Editing a nanobody against a Bradyrhizobium cyclic nucleotide-binding domain protein

A loop glutamine, hydrogen-bonded to the backbone of the nanobody's CDR3, is the landmark of this site on a cyclic nucleotide-binding domain-containing protein from Bradyrhizobium. All structures and binding outcomes here are computed; none has been measured.

The target: MFLFRRNGVGSSARLRSLRSLYRSFIEQNGPEARARRLLRDWLSPDQRAQFDDEGYFEVTGSHTGRRYRIHQGTMGNVLELDEERQPKTGWCFIPERPLAVGDVMLAQKIALETDEAAVLALAHRFSPRLPSLPRVVRRAY

The starting nanobody: QVQLQESGGGLVQAGGSLRLSCAVSGITFSRNIFYWYRQAPGKQRELVAIIFPSGLTAYADSAKGRFTISRDNTKNTVYLQMDNLKPEDTAVYYCNAVDFFEQYWGQGTQVTVSS

Predicted complex (target, then binder):
Amino acid sequence: MFLFRRNGVGSSARLRSLRSLYRSFIEQNGPEARARRLLRDWLSPDQRAQFDDEGYFEVTGSHTGRRYRIHQGTMGNVLELDEERQPKTGWCFIPERPLAVGDVMLAQKIALETDEAAVLALAHRFSPRLPSLPRVVRRAY
Amino acid sequence: QVQLQESGGGLVQAGGSLRLSCAVSGITFSRNIFYWYRQAPGKQRELVAIIFPSGLTAYADSAKGRFTISRDNTKNTVYLQMDNLKPEDTAVYYCNAVDFFEQYWGQGTQVTVSS
């Protein structure tokens, strides 16, 4: 289930399952190193290559089939793509407690790929924009 | 080593402007998201603005229309232009990034807006 803040009551069984998963991750090494290693193990070969090359990887939403880029980060790091793979909507998840970066990104990947509608209901939606260029600068092209 | 160093804070009258800078070293600047956060006394730290490697930006509702985040890849510097400042903008402002799965924070720069 999700590691992100919720207003109101969440599913206790899913939270307990998620806590158990994270307990296992933490026990083996330092939290950041183990989280990074585990994320990479869960990435497909294509996702791993993309992450190494670009600093993000793409996932496909389980309900809608939409594409998302997950960048390195814990908040505001997920971009939903349009049909031409251009960013259209941003999604910000606020963790309920400090977590390793890799654990957050893995949770985002799993949630979007297995329970897309539920994870988006918890997220803050935002509209990313290109910065405006001054008209004069554009004419200097 | 990675360093994020904020500057440009200070005391300003309401309605005034400030430009914050975050000088960045030790990471691959062009591949990373950068954030500005702020924390007022007695409040939780809050996200103010985001800038993606592509140049895409996003803002908290309290900052929209007044604040502009930007980046200069030739100077490895992130900026926050703050216009029409209000007393409620008084806070310590922090630059933040994630690189190789590690969080990095600057030391913060104080912004104080007098009425």

Numbering runs sequentially along each chain, without an antibody scheme. Each variant edits the template, the best nanobody so far, and is compared with it. Edits carry forward only where stated.

The first variant changes phenylalanine 100 to glycine in CDR3, where the backbone hydrogen-bonds to that glutamine, target Gln72. Predicted binding is about the same. Glycine keeps the bond, suggesting that the ring adds little.

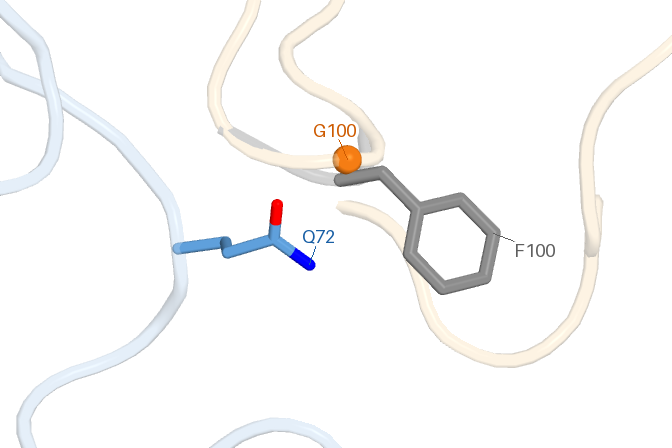
Phenylalanine 100 to glycine beside target Gln72, with the old side chain gray, the new residue orange and the target blue. Throughout, dashed lines are the polar contacts of just the one model drawn; the description keeps to bonds found in a majority of the models.

Next door comes phenylalanine 101 to aspartate. This ring nestles among target Arg36, Leu39, Phe51, Val101, Gly102 and Met105, while its backbone bonds to Gln72. The edit is expected to hurt badly. No reliable binding arrangement emerges, probably because a small, charged side chain suits this largely hydrophobic pocket poorly.

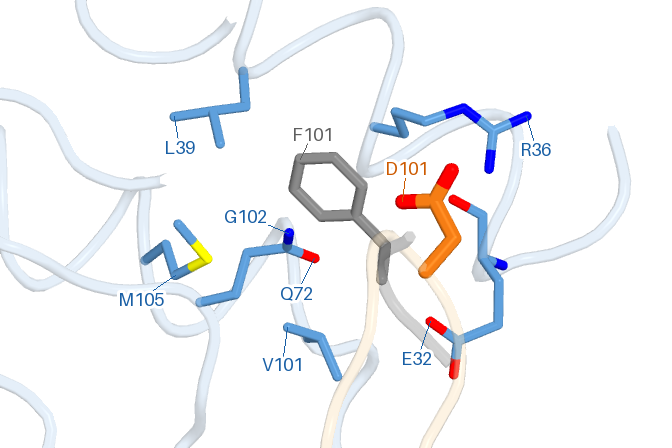
Phenylalanine 101 to aspartate, laid onto the template's pose, among target Arg36, Leu39, Val101 and Met105.

Aspartate 99 to glutamine alters a CDR3 residue that only grazes target Gln72. It is expected to hurt severely, and the nanobody's placement becomes uncertain. So faint a contact cannot explain this; the aspartate may help shape the loop.

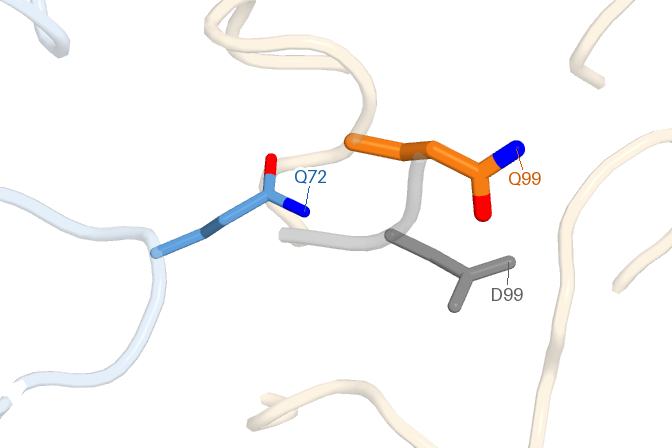
Aspartate 99 to glutamine near target Gln72.

One variant combines isoleucine 33 to leucine in CDR1 with glutamate 102 to arginine in CDR3. The isoleucine rests against target His71 and Asn77, the glutamate against the like-charged target Glu32. Together the edits are expected to help, and both enter the template. Leucine keeps the same partners, while arginine hydrogen-bonds to the backbone of target Glu27. Binder Tyr37 and Ile50 also gain contact with target Met75 and Gly76, respectively. Relief of charge repulsion is a plausible reason, but neither edit can be credited alone.

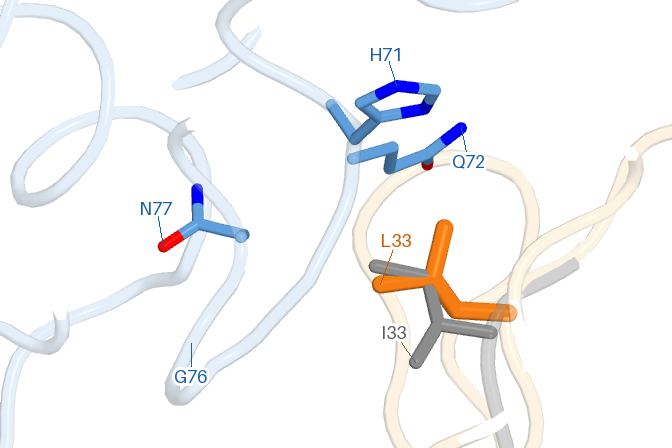
Isoleucine 33 to leucine beside target His71, Gln72, Gly76 and Asn77.

Isoleucine 50 to phenylalanine in CDR2 comes with aspartate 99 to asparagine. The isoleucine lies against target Gly76, and the aspartate skims target Gln72. The pair is expected to hurt greatly, leaving no convincing complex. The ring may crowd the target loop, or CDR3 may again miss its aspartate.

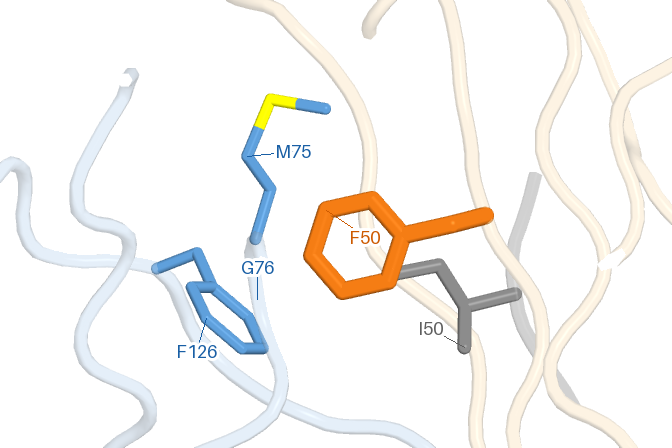
Isoleucine 50 to phenylalanine near target Met75, Gly76 and Phe126.

Isoleucine 50 to asparagine, made alone, changes the same contact with target Gly76. It is expected to make little difference. Asparagine hydrogen-bonds to that glycine's backbone and binder Phe52 reaches target Asn77, but binder Thr57 loses a bond to the backbone of target Arg129. The gains and loss may cancel.

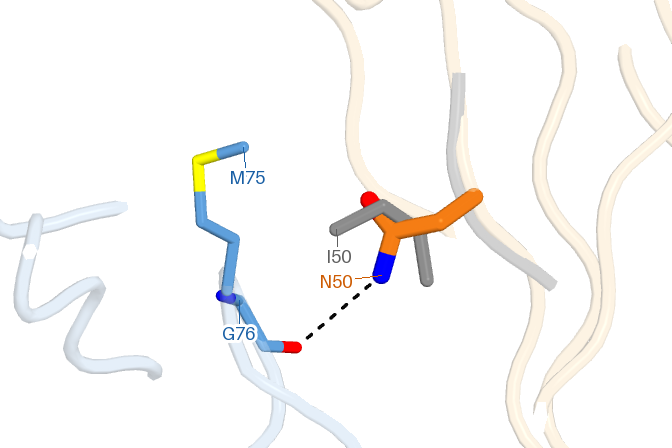
Isoleucine 50 to asparagine beside target Met75 and Gly76.

Also in CDR2, phenylalanine 52 to valine is paired with leucine 56 to phenylalanine. The original ring touches target His71 and Leu79, while the leucine meets target Pro87, Pro128, Arg129 and Leu130. This variant is expected to hurt badly, and it cannot be placed with confidence. Shrinking one side chain while enlarging the other may spoil the fit, though either could be responsible.

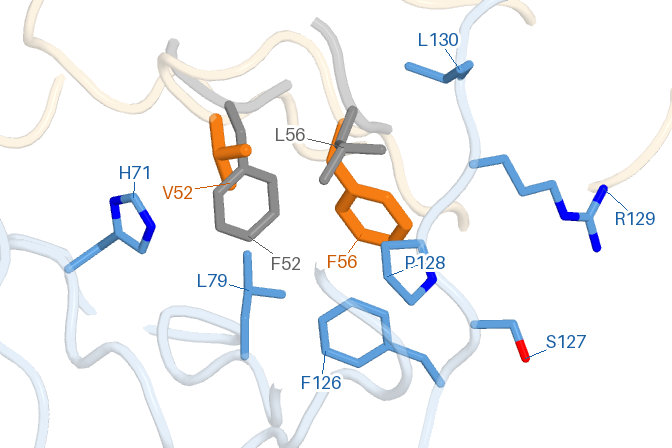
Phenylalanine 52 to valine and leucine 56 to phenylalanine, laid onto the template's pose, near target His71, Leu79, Phe126 and Arg129.

Phenylalanine 52 to histidine changes only the ring against target His71 and Leu79. It is expected to hurt greatly. Histidine bonds to the backbone of target Gly76 and touches Leu79 and Phe126, but leaves His71 as the nanobody shifts. Although binder Leu56 picks up target Leu79, binder Tyr37 loses target Met75, and binder Thr57 loses its bonds to target Arg129. A nonpolar ring here apparently keeps CDR2 in register.

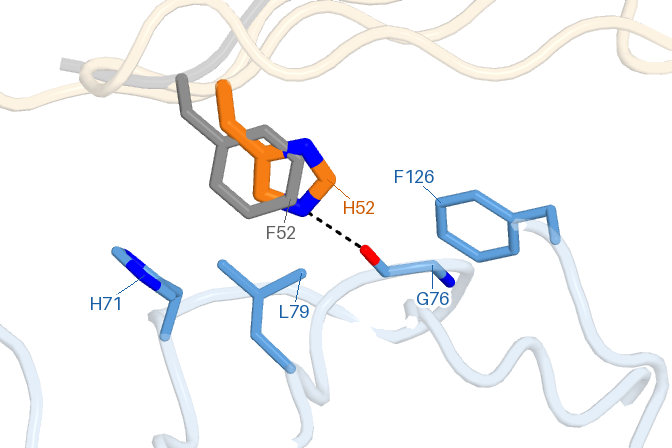
Phenylalanine 52 to histidine among target His71, Gly76, Leu79 and Phe126.

In CDR1, tyrosine 35 to tryptophan replaces a side chain that hydrogen-bonds to the backbone of target Met75. The swap is expected to hurt severely, and it yields no dependable pose. Tryptophan lacks the hydroxyl and is probably too broad for this spot.

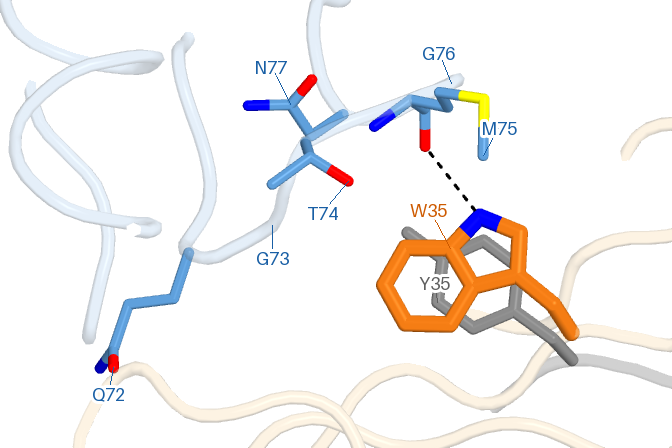
Tyrosine 35 to tryptophan beside target residues Gln72 through Asn77.

Phenylalanine 52 to methionine arrives with leucine 56 to aspartate. The ring covers target His71 and Leu79, and the leucine target Pro87 and Pro128 through Leu130. These edits are expected to hurt badly. The binding geometry is unresolved; losing the flat ring, adding charge beside nonpolar residues, or both could be the cause.

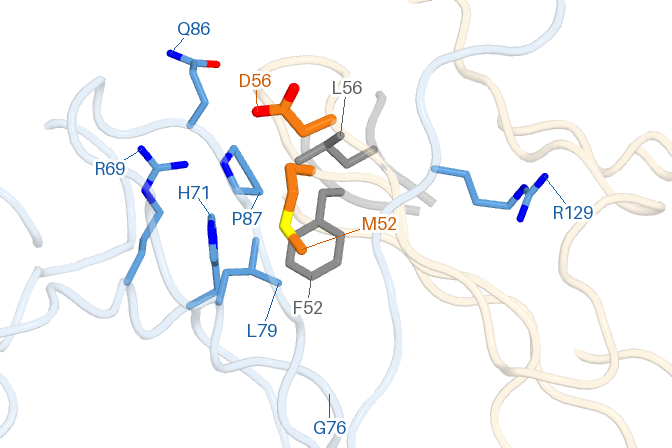
Phenylalanine 52 to methionine and leucine 56 to aspartate near target His71, Leu79, Pro87 and Arg129.

Leucine 33 to asparagine revisits the CDR1 contact with target His71 and Asn77. This is expected to hurt. Asparagine retains His71 but loses Asn77, and binder Tyr37 parts from target Met75. A branched hydrocarbon, whether leucine or isoleucine, seems to span this surface better.

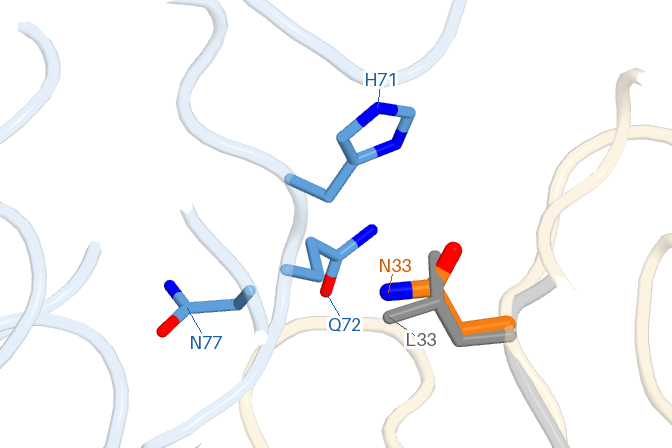
Leucine 33 to asparagine beside target His71, Gln72 and Asn77.

With threonine 57 to tryptophan, the edit falls on a CDR2 residue whose backbone and hydroxyl both bond to the backbone of target Arg129, and which touches target Pro131. It is expected to help, and joins the template. Tryptophan preserves the backbone pairing, lies against Arg129 and hydrogen-bonds to the backbone of target Leu130. Binder Tyr59 gains contact with Arg129 as binder Leu56 loses it, and binder Tyr35 settles against target Met75. The indole probably suits this loop by offering both a broad face for arginine and a hydrogen-bond donor.

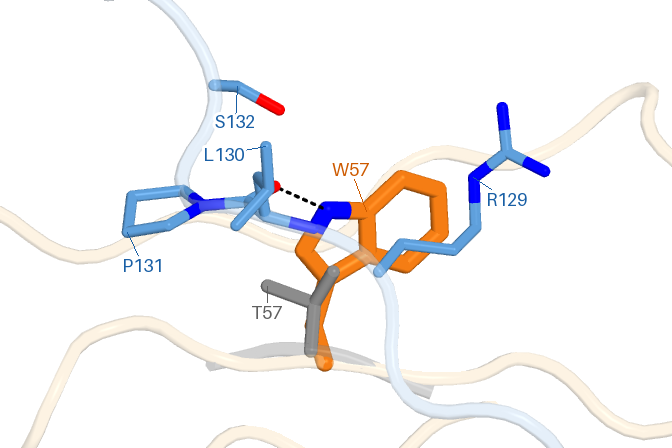
Threonine 57 to tryptophan alongside target Arg129, Leu130, Pro131 and Ser132.

Phenylalanine 100 to asparagine returns to a residue that meets target Gln72 through its backbone. The edit is expected to help and is carried forward. That bond persists, while binder Tyr35 loses one to the backbone of target Thr74, so the contacts do not explain the gain. Since glycine made no real difference on an earlier template, asparagine may offer something beyond removing the ring, perhaps a favorable turn.

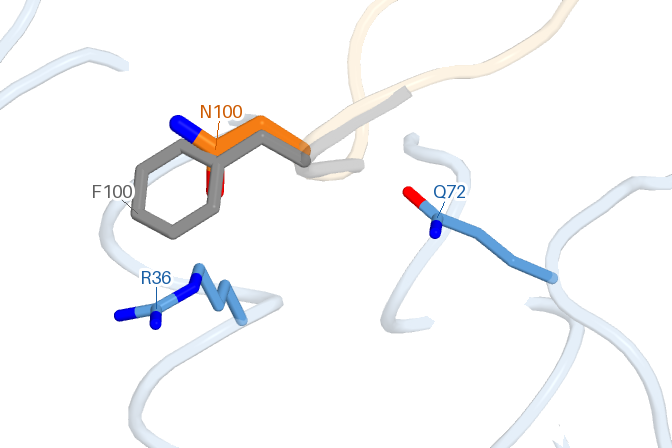
Phenylalanine 100 to asparagine near target Arg36 and Gln72.

Proline 53 to histidine replaces a CDR2 residue resting on target His71. It is expected to hurt greatly. The new side chain touches target Tyr56 instead; proline's compact, rigid ring may be what seats this turn.

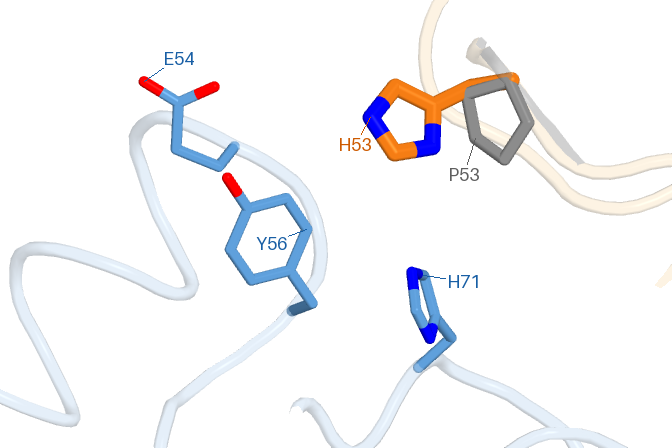
Proline 53 to histidine near target Glu54, Tyr56 and His71.

Phenylalanine 101 to histidine changes the ring in the pocket lined by target Arg36, Leu39, Phe51, Val101, Gly102 and Met105. This is expected to hurt badly. Histidine keeps the backbone bond to target Gln72 but, within the pocket, reaches only Arg36 and Phe51. Binder Leu56 gains target Pro128, and binder Tyr59 no longer lies against target Arg129. As with aspartate, a smaller, more polar group appears unable to fill the pocket.

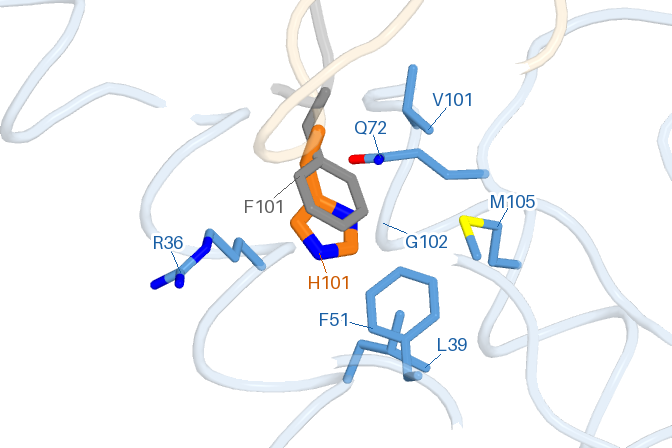
Phenylalanine 101 to histidine among target Arg36, Leu39, Phe51, Val101 and Met105.

Glycine 55 to serine adds a side chain where CDR2 just brushes target Arg129, Leu130 and Pro131. The addition is expected to hurt. Serine sits against Pro131, which does not account for the loss; the turn may prefer glycine's backbone freedom.

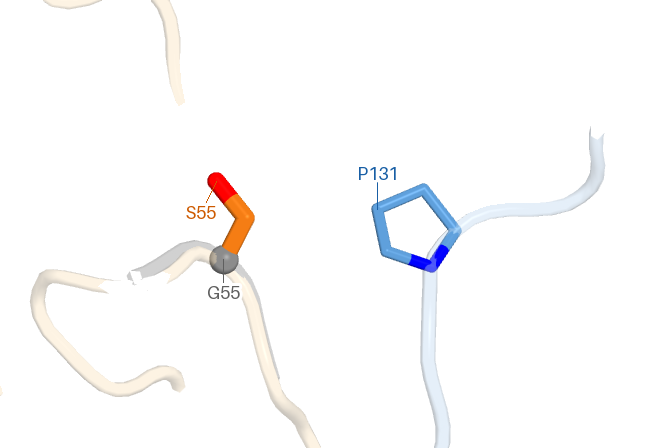
Glycine 55 to serine beside target Pro131.

The best design carries isoleucine 33 to leucine, threonine 57 to tryptophan, phenylalanine 100 to asparagine and glutamate 102 to arginine. It is predicted to bind far better than the starting nanobody, with a confidently modelled interface.

Its sequence: QVQLQESGGGLVQAGGSLRLSCAVSGITFSRNLFYWYRQAPGKQRELVAIIFPSGLWAYADSAKGRFTISRDNTKNTVYLQMDNLKPEDTAVYYCNAVDNFRQYWGQGTQVTVSS

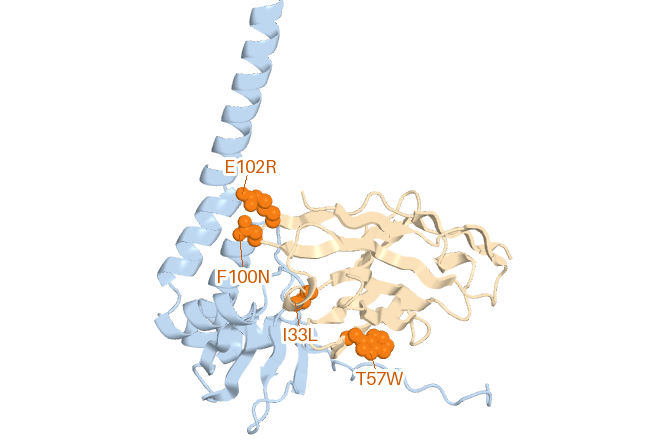
The final complex, with the target pale blue, the binder pale orange and side chains that differ from the start as orange spheres.

For this target, the predictions favor nonpolar anchors flanked by hydrogen bonds to the target's loops. On the binder, that means Phe101 in the hydrophobic pocket, Phe52 against target His71 and Leu79, and an aliphatic residue such as leucine at 33. Binder Tyr35 supplies a hydroxyl for the backbone of target Met75, and binder Trp57 a broad ring for target Arg129. Binder position 100 works through its backbone and does best with asparagine among the residues tried, while 50 accepts isoleucine or asparagine. Arginine at 102 avoids a like charge beside target Glu32, though it is tested only together with leucine 33.

The predictions argue against smaller polar groups at binder positions 52 and 101, asparagine at 33 and tryptophan at 35. They also favor leaving binder Pro53, Gly55 and Asp99 alone: these touch the target only lightly, but may shape the loops that present the anchors.